The binder covers a largely nonpolar surface of FlgA, the flagellar basal body P-ring formation protein from Pseudomonadota: an exposed strand edge, the side chains beside it and a nearby polar loop. Every structure here is computed, and every verdict on binding reflects a prediction about the interface, not a measurement.

Target sequence: MKFHTFFNIAFQVLFGLGLTQATAAQADSSRWVTEAQLSELVDPALLPPGASVDVKFVKADERIGSLQCPAALFANSAGNKMWGRTYVRVQCVGSDTAPFFVGVDVKVWAPVLVVKGTVQSGQTLGLNDVEFRTMDLSQLSHGWVSELAHLNNKTAARQLWPGTLLKHDHLRGQALVKNGDTVKVMMKGPGFAIGGTAVAMGEAELGEVVKIKTSQGKILHGVARDALLVEVSL

Starting minibinder, 85 residues: MELEYFTSDNGKLKIEPEQDSDRIRVRLSLGGDEVEITFTPPKISLKEFIIALKIALFIFPDIKPDDSDLLELFEAFKEFLKKNK

Folding the sequences together gives this model.
Amino acid sequence: MKFHTFFNIAFQVLFGLGLTQATAAQADSSRWVTEAQLSELVDPALLPPGASVDVKFVKADERIGSLQCPAALFANSAGNKMWGRTYVRVQCVGSDTAPFFVGVDVKVWAPVLVVKGTVQSGQTLGLNDVEFRTMDLSQLSHGWVSELAHLNNKTAARQLWPGTLLKHDHLRGQALVKNGDTVKVMMKGPGFAIGGTAVAMGEAELGEVVKIKTSQGKILHGVARDALLVEVSL
Amino acid sequence: MELEYFTSDNGKLKIEPEQDSDRIRVRLSLGGDEVEITFTPPKISLKEFIIALKIALFIFPDIKPDDSDLLELFEAFKEFLKKNK
Repeated sequence: MKFHTFFNIAFQVLFGLGLTQATAAQADSSRWVTEAQLSELVDPALLPPGASVDVKFVKADERIGSLQCPAALFANSAGNKMWGRTYVRVQCVGSDTAPFFVGVDVKVWAPVLVVKGTVQSGQTLGLNDVEFRTMDLSQLSHGWVSELAHLNNKTAARQLWPGTLLKHDHLRGQALVKNGDTVKVMMKGPGFAIGGTAVAMGEAELGEVVKIKTSQGKILHGVARDALLVEVSL
Repeated sequence: MELEYFTSDNGKLKIEPEQDSDRIRVRLSLGGDEVEITFTPPKISLKEFIIALKIALFIFPDIKPDDSDLLELFEAFKEFLKKNK
């Protein structure tokens, strides 16, 4: 639980100096708990680059109106991540007001990748297949992709339609070995390694087992370790 | 070093140091097939040489060398090690 103390006295002095500011600041000076104060509870280390935070009260709460609070304490109840609909514990130090919870809706706007045109299953995703779109992360299901580097050596695990939010589970590691490929076979033993060639009888990503066949018809099962490289343990 | 072995199968064996390492490369060529064995010192004993060679020849060209051929190849390999110490 994090505690943040805000001194409201200096804020009131600033509003007393400008009549044209009084109309806009009257909404802020009538509430001792503001969206801006609560947005500071969002841990900036959890925000992706280019993110912005927007906090709104779920409904009007008269307990945050008109009371002058010299020191307000805030604690988020959602742990380290304060995204989406949640509650904040609020207390005014030096008042007989008991601590209470305020419902808030915390939106986190950030650029994420969406599919720009139709992508076929097994197609390599490149820079022309995606675009950034600023979206509220609090409304998104898990696994969205926000970095172009995450497309490196990836293929579509299924057909993707334009406007689809790109997720990590839409991406498959590109096959290191494909059916019919001539591969290098590395067999490791104690103090020696044997290298030869064979033909792959299937497809494999990094770490997957693949069947291979030598020119003499020997069948081996090995693990794809690099492009066109299969390791057989002895 | 280059040796002919399994004459009926046009077999060739080449022993050379691996570039940029202390490992020793043994290349085996049979009927267009090529297999390579890399040995890491000091684990170059007769037992380990024989095991590696038998596995390599069984898996890739499917040849079972007889003991006299294996011993001849091992003696050539030892001679290579003496020259390249």

The binder's fourth strand and the loop after it pair with that edge, E36, T38 and T40 making backbone hydrogen bonds to target G195, A193 and G191. Its first helix lies over target side chains including F192, I194 and M187. Each mutant is compared with the parent sequence, meaning the best design so far.

## Mutant 1: positions 33, 43, 48 and 60

D33->Y, K43->R, E48->Q and F60->L together give a predicted loss. In the parent, D33 hydrogen bonds to target S215 and Q216, F60 packs against V185, M187, I194, G196 and T214, and K43 and E48 only graze the target. The mutant has no reliable pose, so the cause cannot be pinned on one substitution.

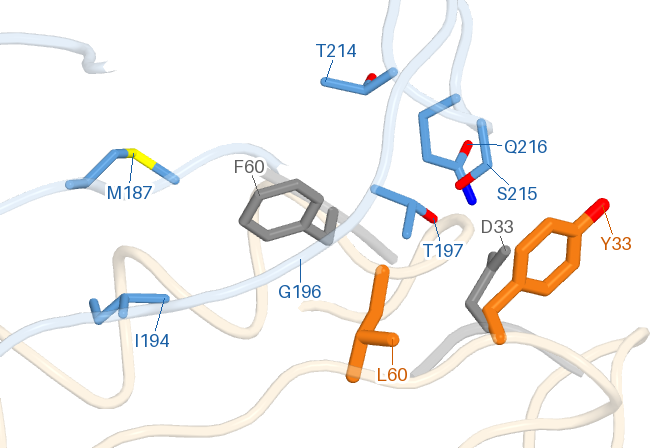
F60->L and D33->Y near target M187, I194, S215 and Q216, with old side chains gray, new ones orange and target residues blue. In every panel, a dashed line is a polar contact in that particular model; the description keeps to bonds found in a majority of the models.

## Mutant 2: positions 36, 56, 58 and 59

With E36->A, A56->K, F58->Y and I59->V, the design underperforms in silico. The parent's A56 rests on target I194, F58 on K218, and I59 on M187 and L220. A long, charged lysine against I194 is a plausible problem, but the complex is too uncertain to show it.

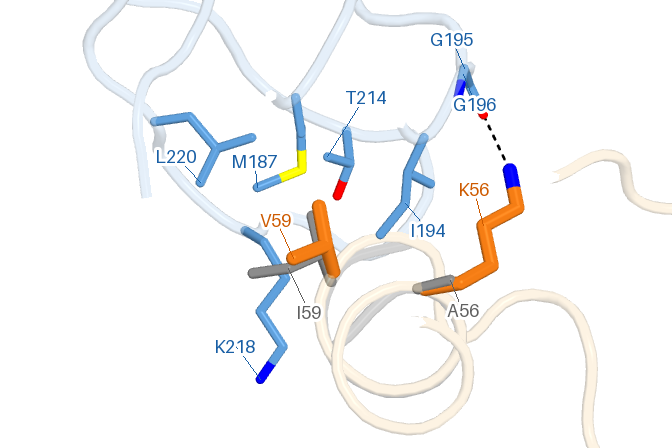
I59->V and A56->K with target M187, I194 and L220.

## Mutant 3: position 35

V35->Y alone makes a poorer predicted binder. The valine only brushes target I194 and G195, and the tyrosine version finds no dependable pose. A ring may be too bulky this close to the paired strands.

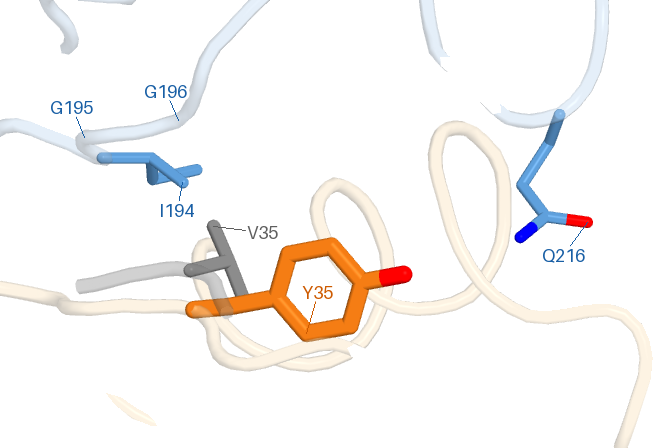
V35->Y beside target I194, G195 and G196.

## Mutant 4: position 62

D62->V brings a large predicted gain and becomes the parent sequence. The aspartate, in the loop after the helix, lay against target Q216 and formed a salt bridge with K218. Valine makes no consistent target contact, while binder P61 now meets Q216 and F58 loosens from K218. These contacts do not readily explain the gain, though they suggest that the salt bridge is dispensable.

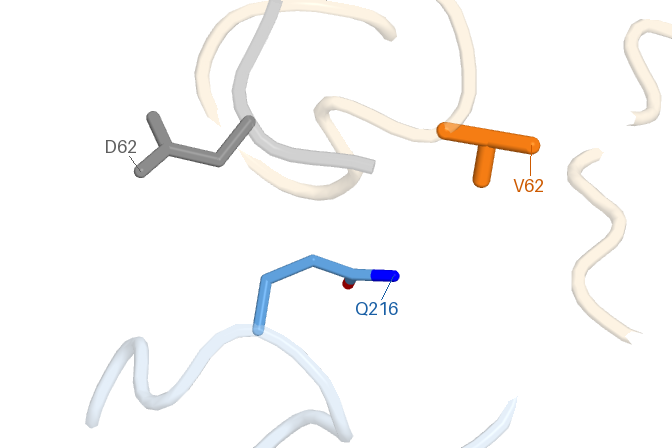
D62->V near target Q216, with the old binder laid onto the new pose.

## Mutant 5: position 35

V35->W is expected to be a much weaker binder. Tryptophan lies against target G195 and G196, where valine made only glancing contact with the strand. More contact is not necessarily better: as with tyrosine, I suspect that the large ring interferes with how the strands sit together.

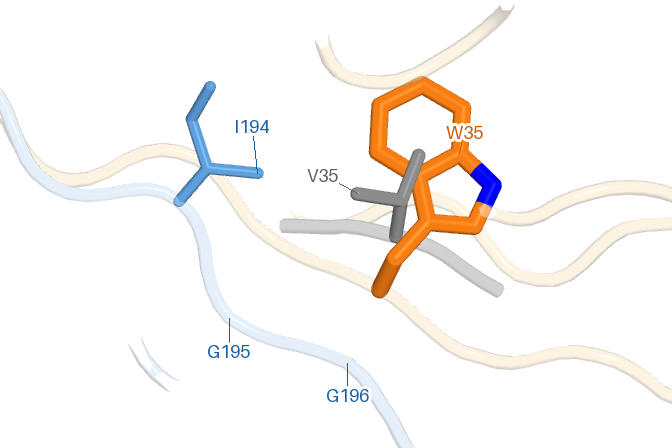
V35->W with target I194, G195 and G196.

## Mutant 6: position 52

A52->K underperforms by a wide margin in silico. The alanine sits against target F192, and with lysine the binder cannot be placed confidently. Close packing between a helix and an aromatic ring probably leaves little room for a long side chain.

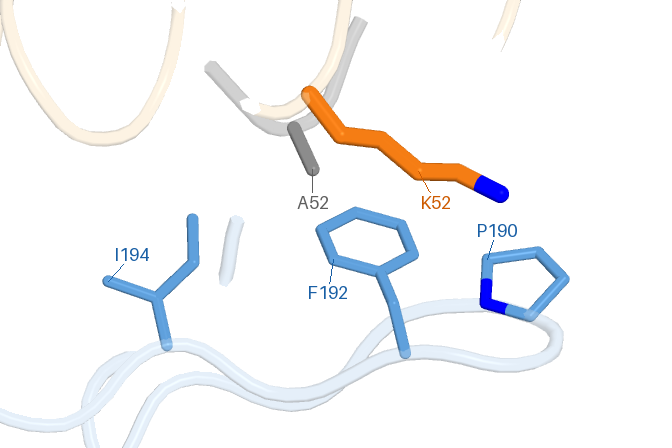
A52->K near target P190, F192 and I194.

## Mutant 7: positions 33, 38, 43 and 62

Combining D33->H, T38->L, K43->M and V62->Q produces a large predicted loss. In the parent, D33 hydrogen bonds to target Q216, T38 pairs with A193, and K43 lies on P190 and G191. No trustworthy pose emerges, so which of these interactions suffers is unknown.

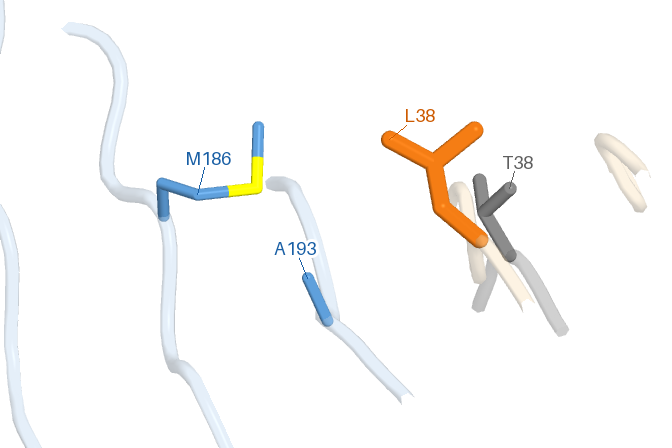
T38->L beside target M186 and A193.

## Mutant 8: positions 36, 48, 52 and 60

E36->D, E48->Q, A52->R and F60->N make a far poorer predicted binder. Arginine replaces the small residue facing target F192, and asparagine replaces the ring that covers the patch around V185 and M187. Either could spoil nonpolar packing, but the pose is unresolved and their effects cannot be separated.

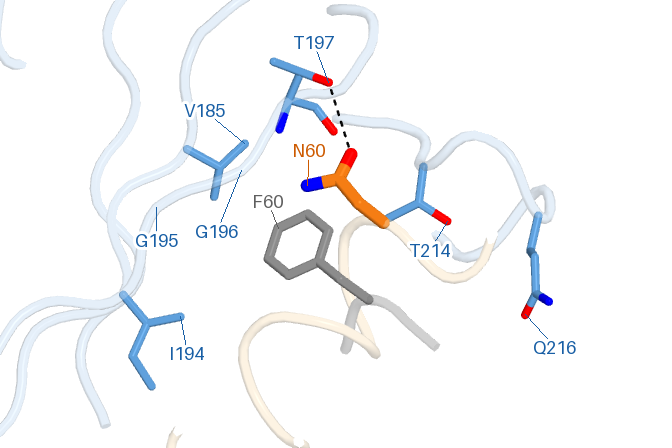
F60->N with target V185, I194, G196 and T214.

## Mutant 9: position 60

On its own, F60->L causes a large predicted loss. Leucine gives up the ring's packing on target V185, M187, I194, G196 and T214 and lies against Q216 instead. Binder A56 also loses I194 and I59 loses L220, although F58 regains K218. Being hydrophobic is apparently not enough here, and the size and flat shape of phenylalanine may help seat the whole helix.

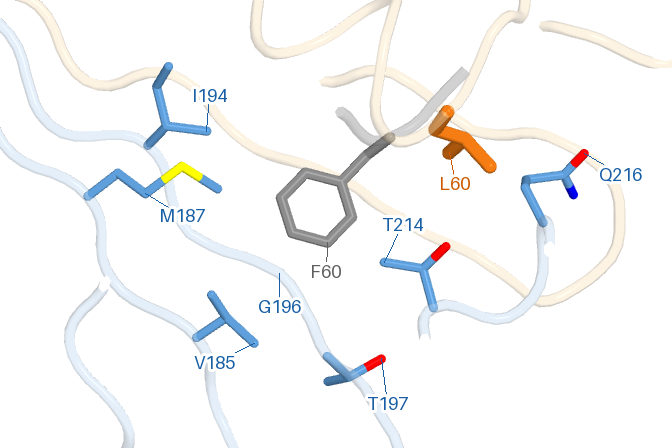
F60->L among target V185, M187, I194, T214 and Q216.

## Mutant 10: positions 33, 35, 43 and 60

The set D33->S, V35->R, K43->Y and F60->Q strongly underperforms in silico. There is no credible pose to inspect. Enlarging V35 and removing the F60 ring each cost predicted binding in single mutants, so both are suspects here.

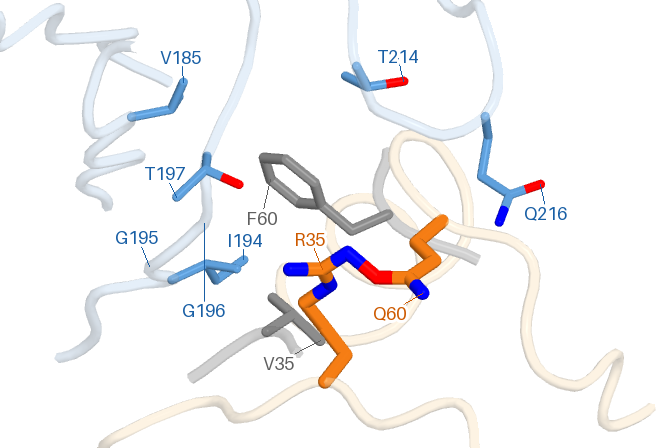
F60->Q and V35->R near target V185, I194, G195 and G196.

## Mutant 11: positions 36, 39, 51 and 62

E36->L, F39->L, I51->V and V62->W are together expected to weaken binding greatly. L36 keeps the backbone bond to target G195, V51 still meets F192, and W62 picks up Q216. However, L39 only skims F192 where phenylalanine packed against it, and binder F60 loses V185 and I194. Poorer packing at both aromatic positions is a reasonable explanation, though no one substitution is isolated.

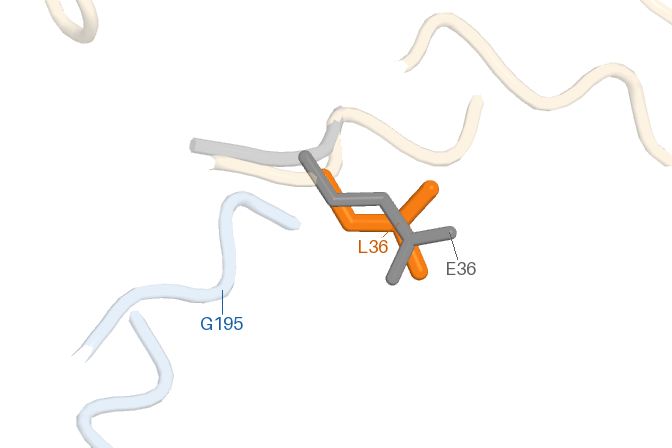
E36->L opposite target G195.

## Mutant 12: positions 36, 48, 51 and 60

A large predicted loss follows E36->P, E48->L, I51->V and F60->M. Proline has no backbone NH to donate, which could disrupt pairing with target G195, and methionine lacks the flat ring of F60. Both are inferences from chemistry, since the binder's placement is uncertain.

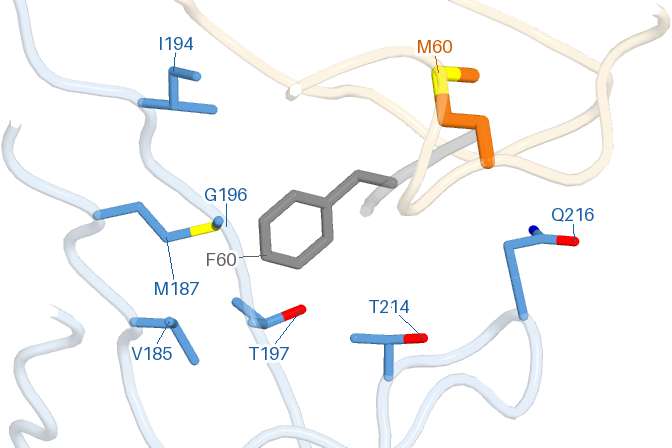
F60->M with target V185, M187, I194 and T214.

## Mutant 13: position 58

F58->I leaves predicted binding essentially unchanged, and the parent stays. Both side chains make only marginal contact with target K218. Unlike its neighbor at 60, this ring seems to contribute little in the current parent.

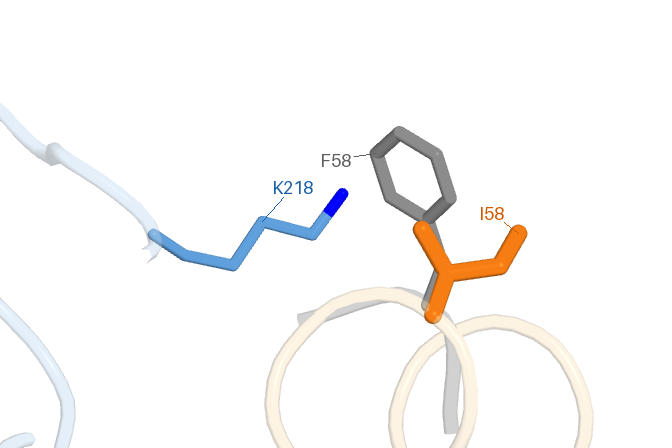
F58->I next to target K218.

## Mutant 14: position 52

A52->Y is a much poorer predicted binder. Tyrosine still packs against target F192, but binder K43 loses its contact with G191. Since lysine also fares badly at 52, size is the likely common problem, perhaps pushing the binder away from this end of the target strand.

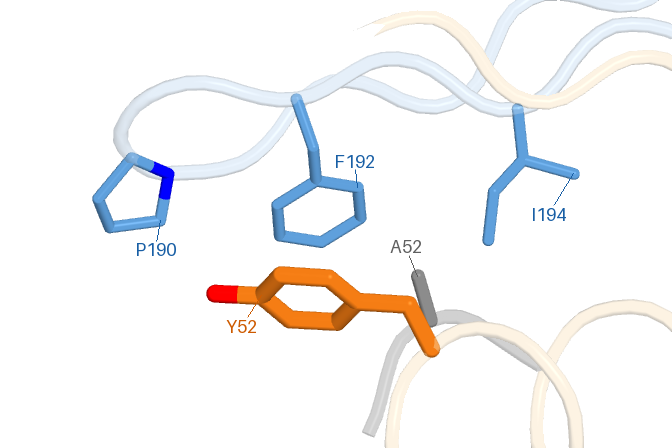
A52->Y with target P190, F192 and I194.

## Mutant 15: positions 40, 48, 51 and 61

T40->D, E48->V, I51->R and P61->L together outperform the parent in silico, and all are carried forward. D40 keeps the backbone bond to target G191 and also packs against it. V48 reaches F192, whereas glutamate only brushed P190, and R51 leaves F192 for light contact with P190 and L234.

At the other end of the helix, L61 has less contact with Q216 than proline did, binder V62 and F58 settle against Q216 and K218 respectively, and I59 loses M187. A nonpolar residue at 48 should suit the F192 ring, but the gain belongs to the set.

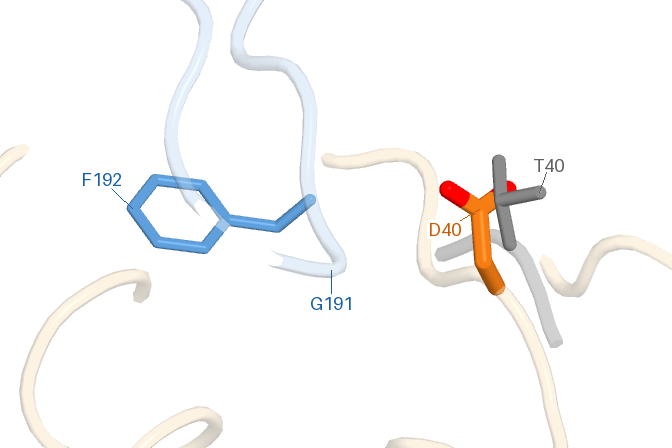
T40->D beside target G191 and F192.

## Mutant 16: positions 36, 52, 58 and 59

E36->D, A52->G, F58->L and I59->Q yield a weaker predicted binder. D36 still pairs with target G195, and Q59 trades L220 for K218 while adding a backbone hydrogen bond to T214. G52 and L58 keep only faint contact with F192 and K218 respectively.

Elsewhere, binder I37, V48 and I55 gain packing, but D33 loses its hydrogen bonds to S215 and Q216, and D40 its packing on G191. Those losses may outweigh the gains, and glycine can also destabilize a helix.

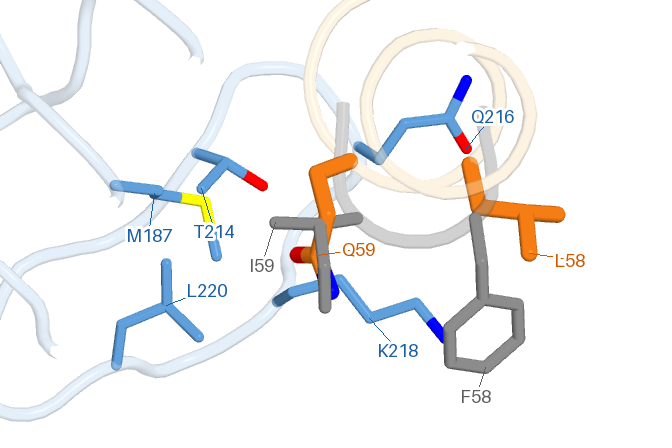
I59->Q and F58->L near target T214, Q216, K218 and L220.

## Mutant 17: positions 38, 58, 59 and 62

T38->V, F58->Y, I59->T and V62->G deliver a predicted gain and become the parent sequence. V38 preserves the backbone bond to target A193. Y58 keeps the packing on K218 and adds a hydrogen bond to it, while T59 stays on L220 and gains a backbone hydrogen bond to T214. G62 has little contact with Q216, binder I55 gains M187, and D40 loses its packing on G191.

The added polar contacts may help, but none is tested alone. F58->Y also appears in mutant 2, and a bond to T214 in mutant 16, so neither guarantees a gain.

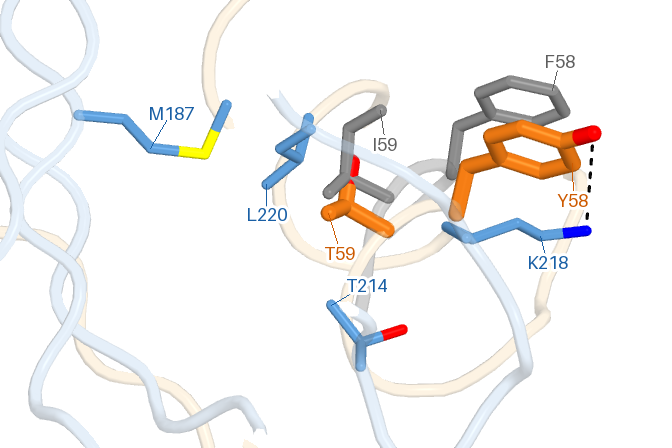
I59->T and F58->Y with target M187, T214, K218 and L220.

## What the predictions favor

Mutant 17 is the best design overall, with a confidently modelled interface and far stronger predicted binding than the start. It carries T38->V, T40->D, E48->V, I51->R, F58->Y, I59->T, P61->L and D62->G.

Final sequence: MELEYFTSDNGKLKIEPEQDSDRIRVRLSLGGDEVEIVFDPPKISLKVFIRALKIALYTFLGIKPDDSDLLELFEAFKEFLKKNK

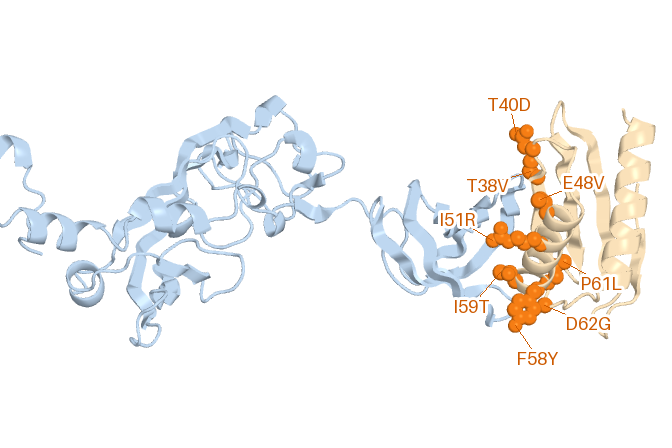
The final complex, with the target pale blue, the binder pale orange and side chains that differ from the start as orange spheres.

The predictions favor a binder that pairs with target G191, A193 and G195 through the backbone of positions 40, 38 and 36. That pairing survives several side chain changes, though proline is a doubtful choice and aromatic rings at 35 are disfavored.

Beside the strand, they favor phenylalanine at 60, covering target V185, M187, I194, G196 and T214, and alanine at 52 against F192. These have the clearest support from single substitutions. In the final model, binder F39 and R51 also pack on F192, and nonpolar I37, I55 and A56 cover I194.

At the polar rim, the best model has binder D33 bonding to target S215 and Q216, Y58 to K218 and T59 to T214, though their separate contributions are untested. Position 62 does better in silico as valine than as the salt-bridging aspartate, and it is glycine in the best design. Above all, the predictions argue against adding bulk at 35 or 52 and against giving up the ring at 60.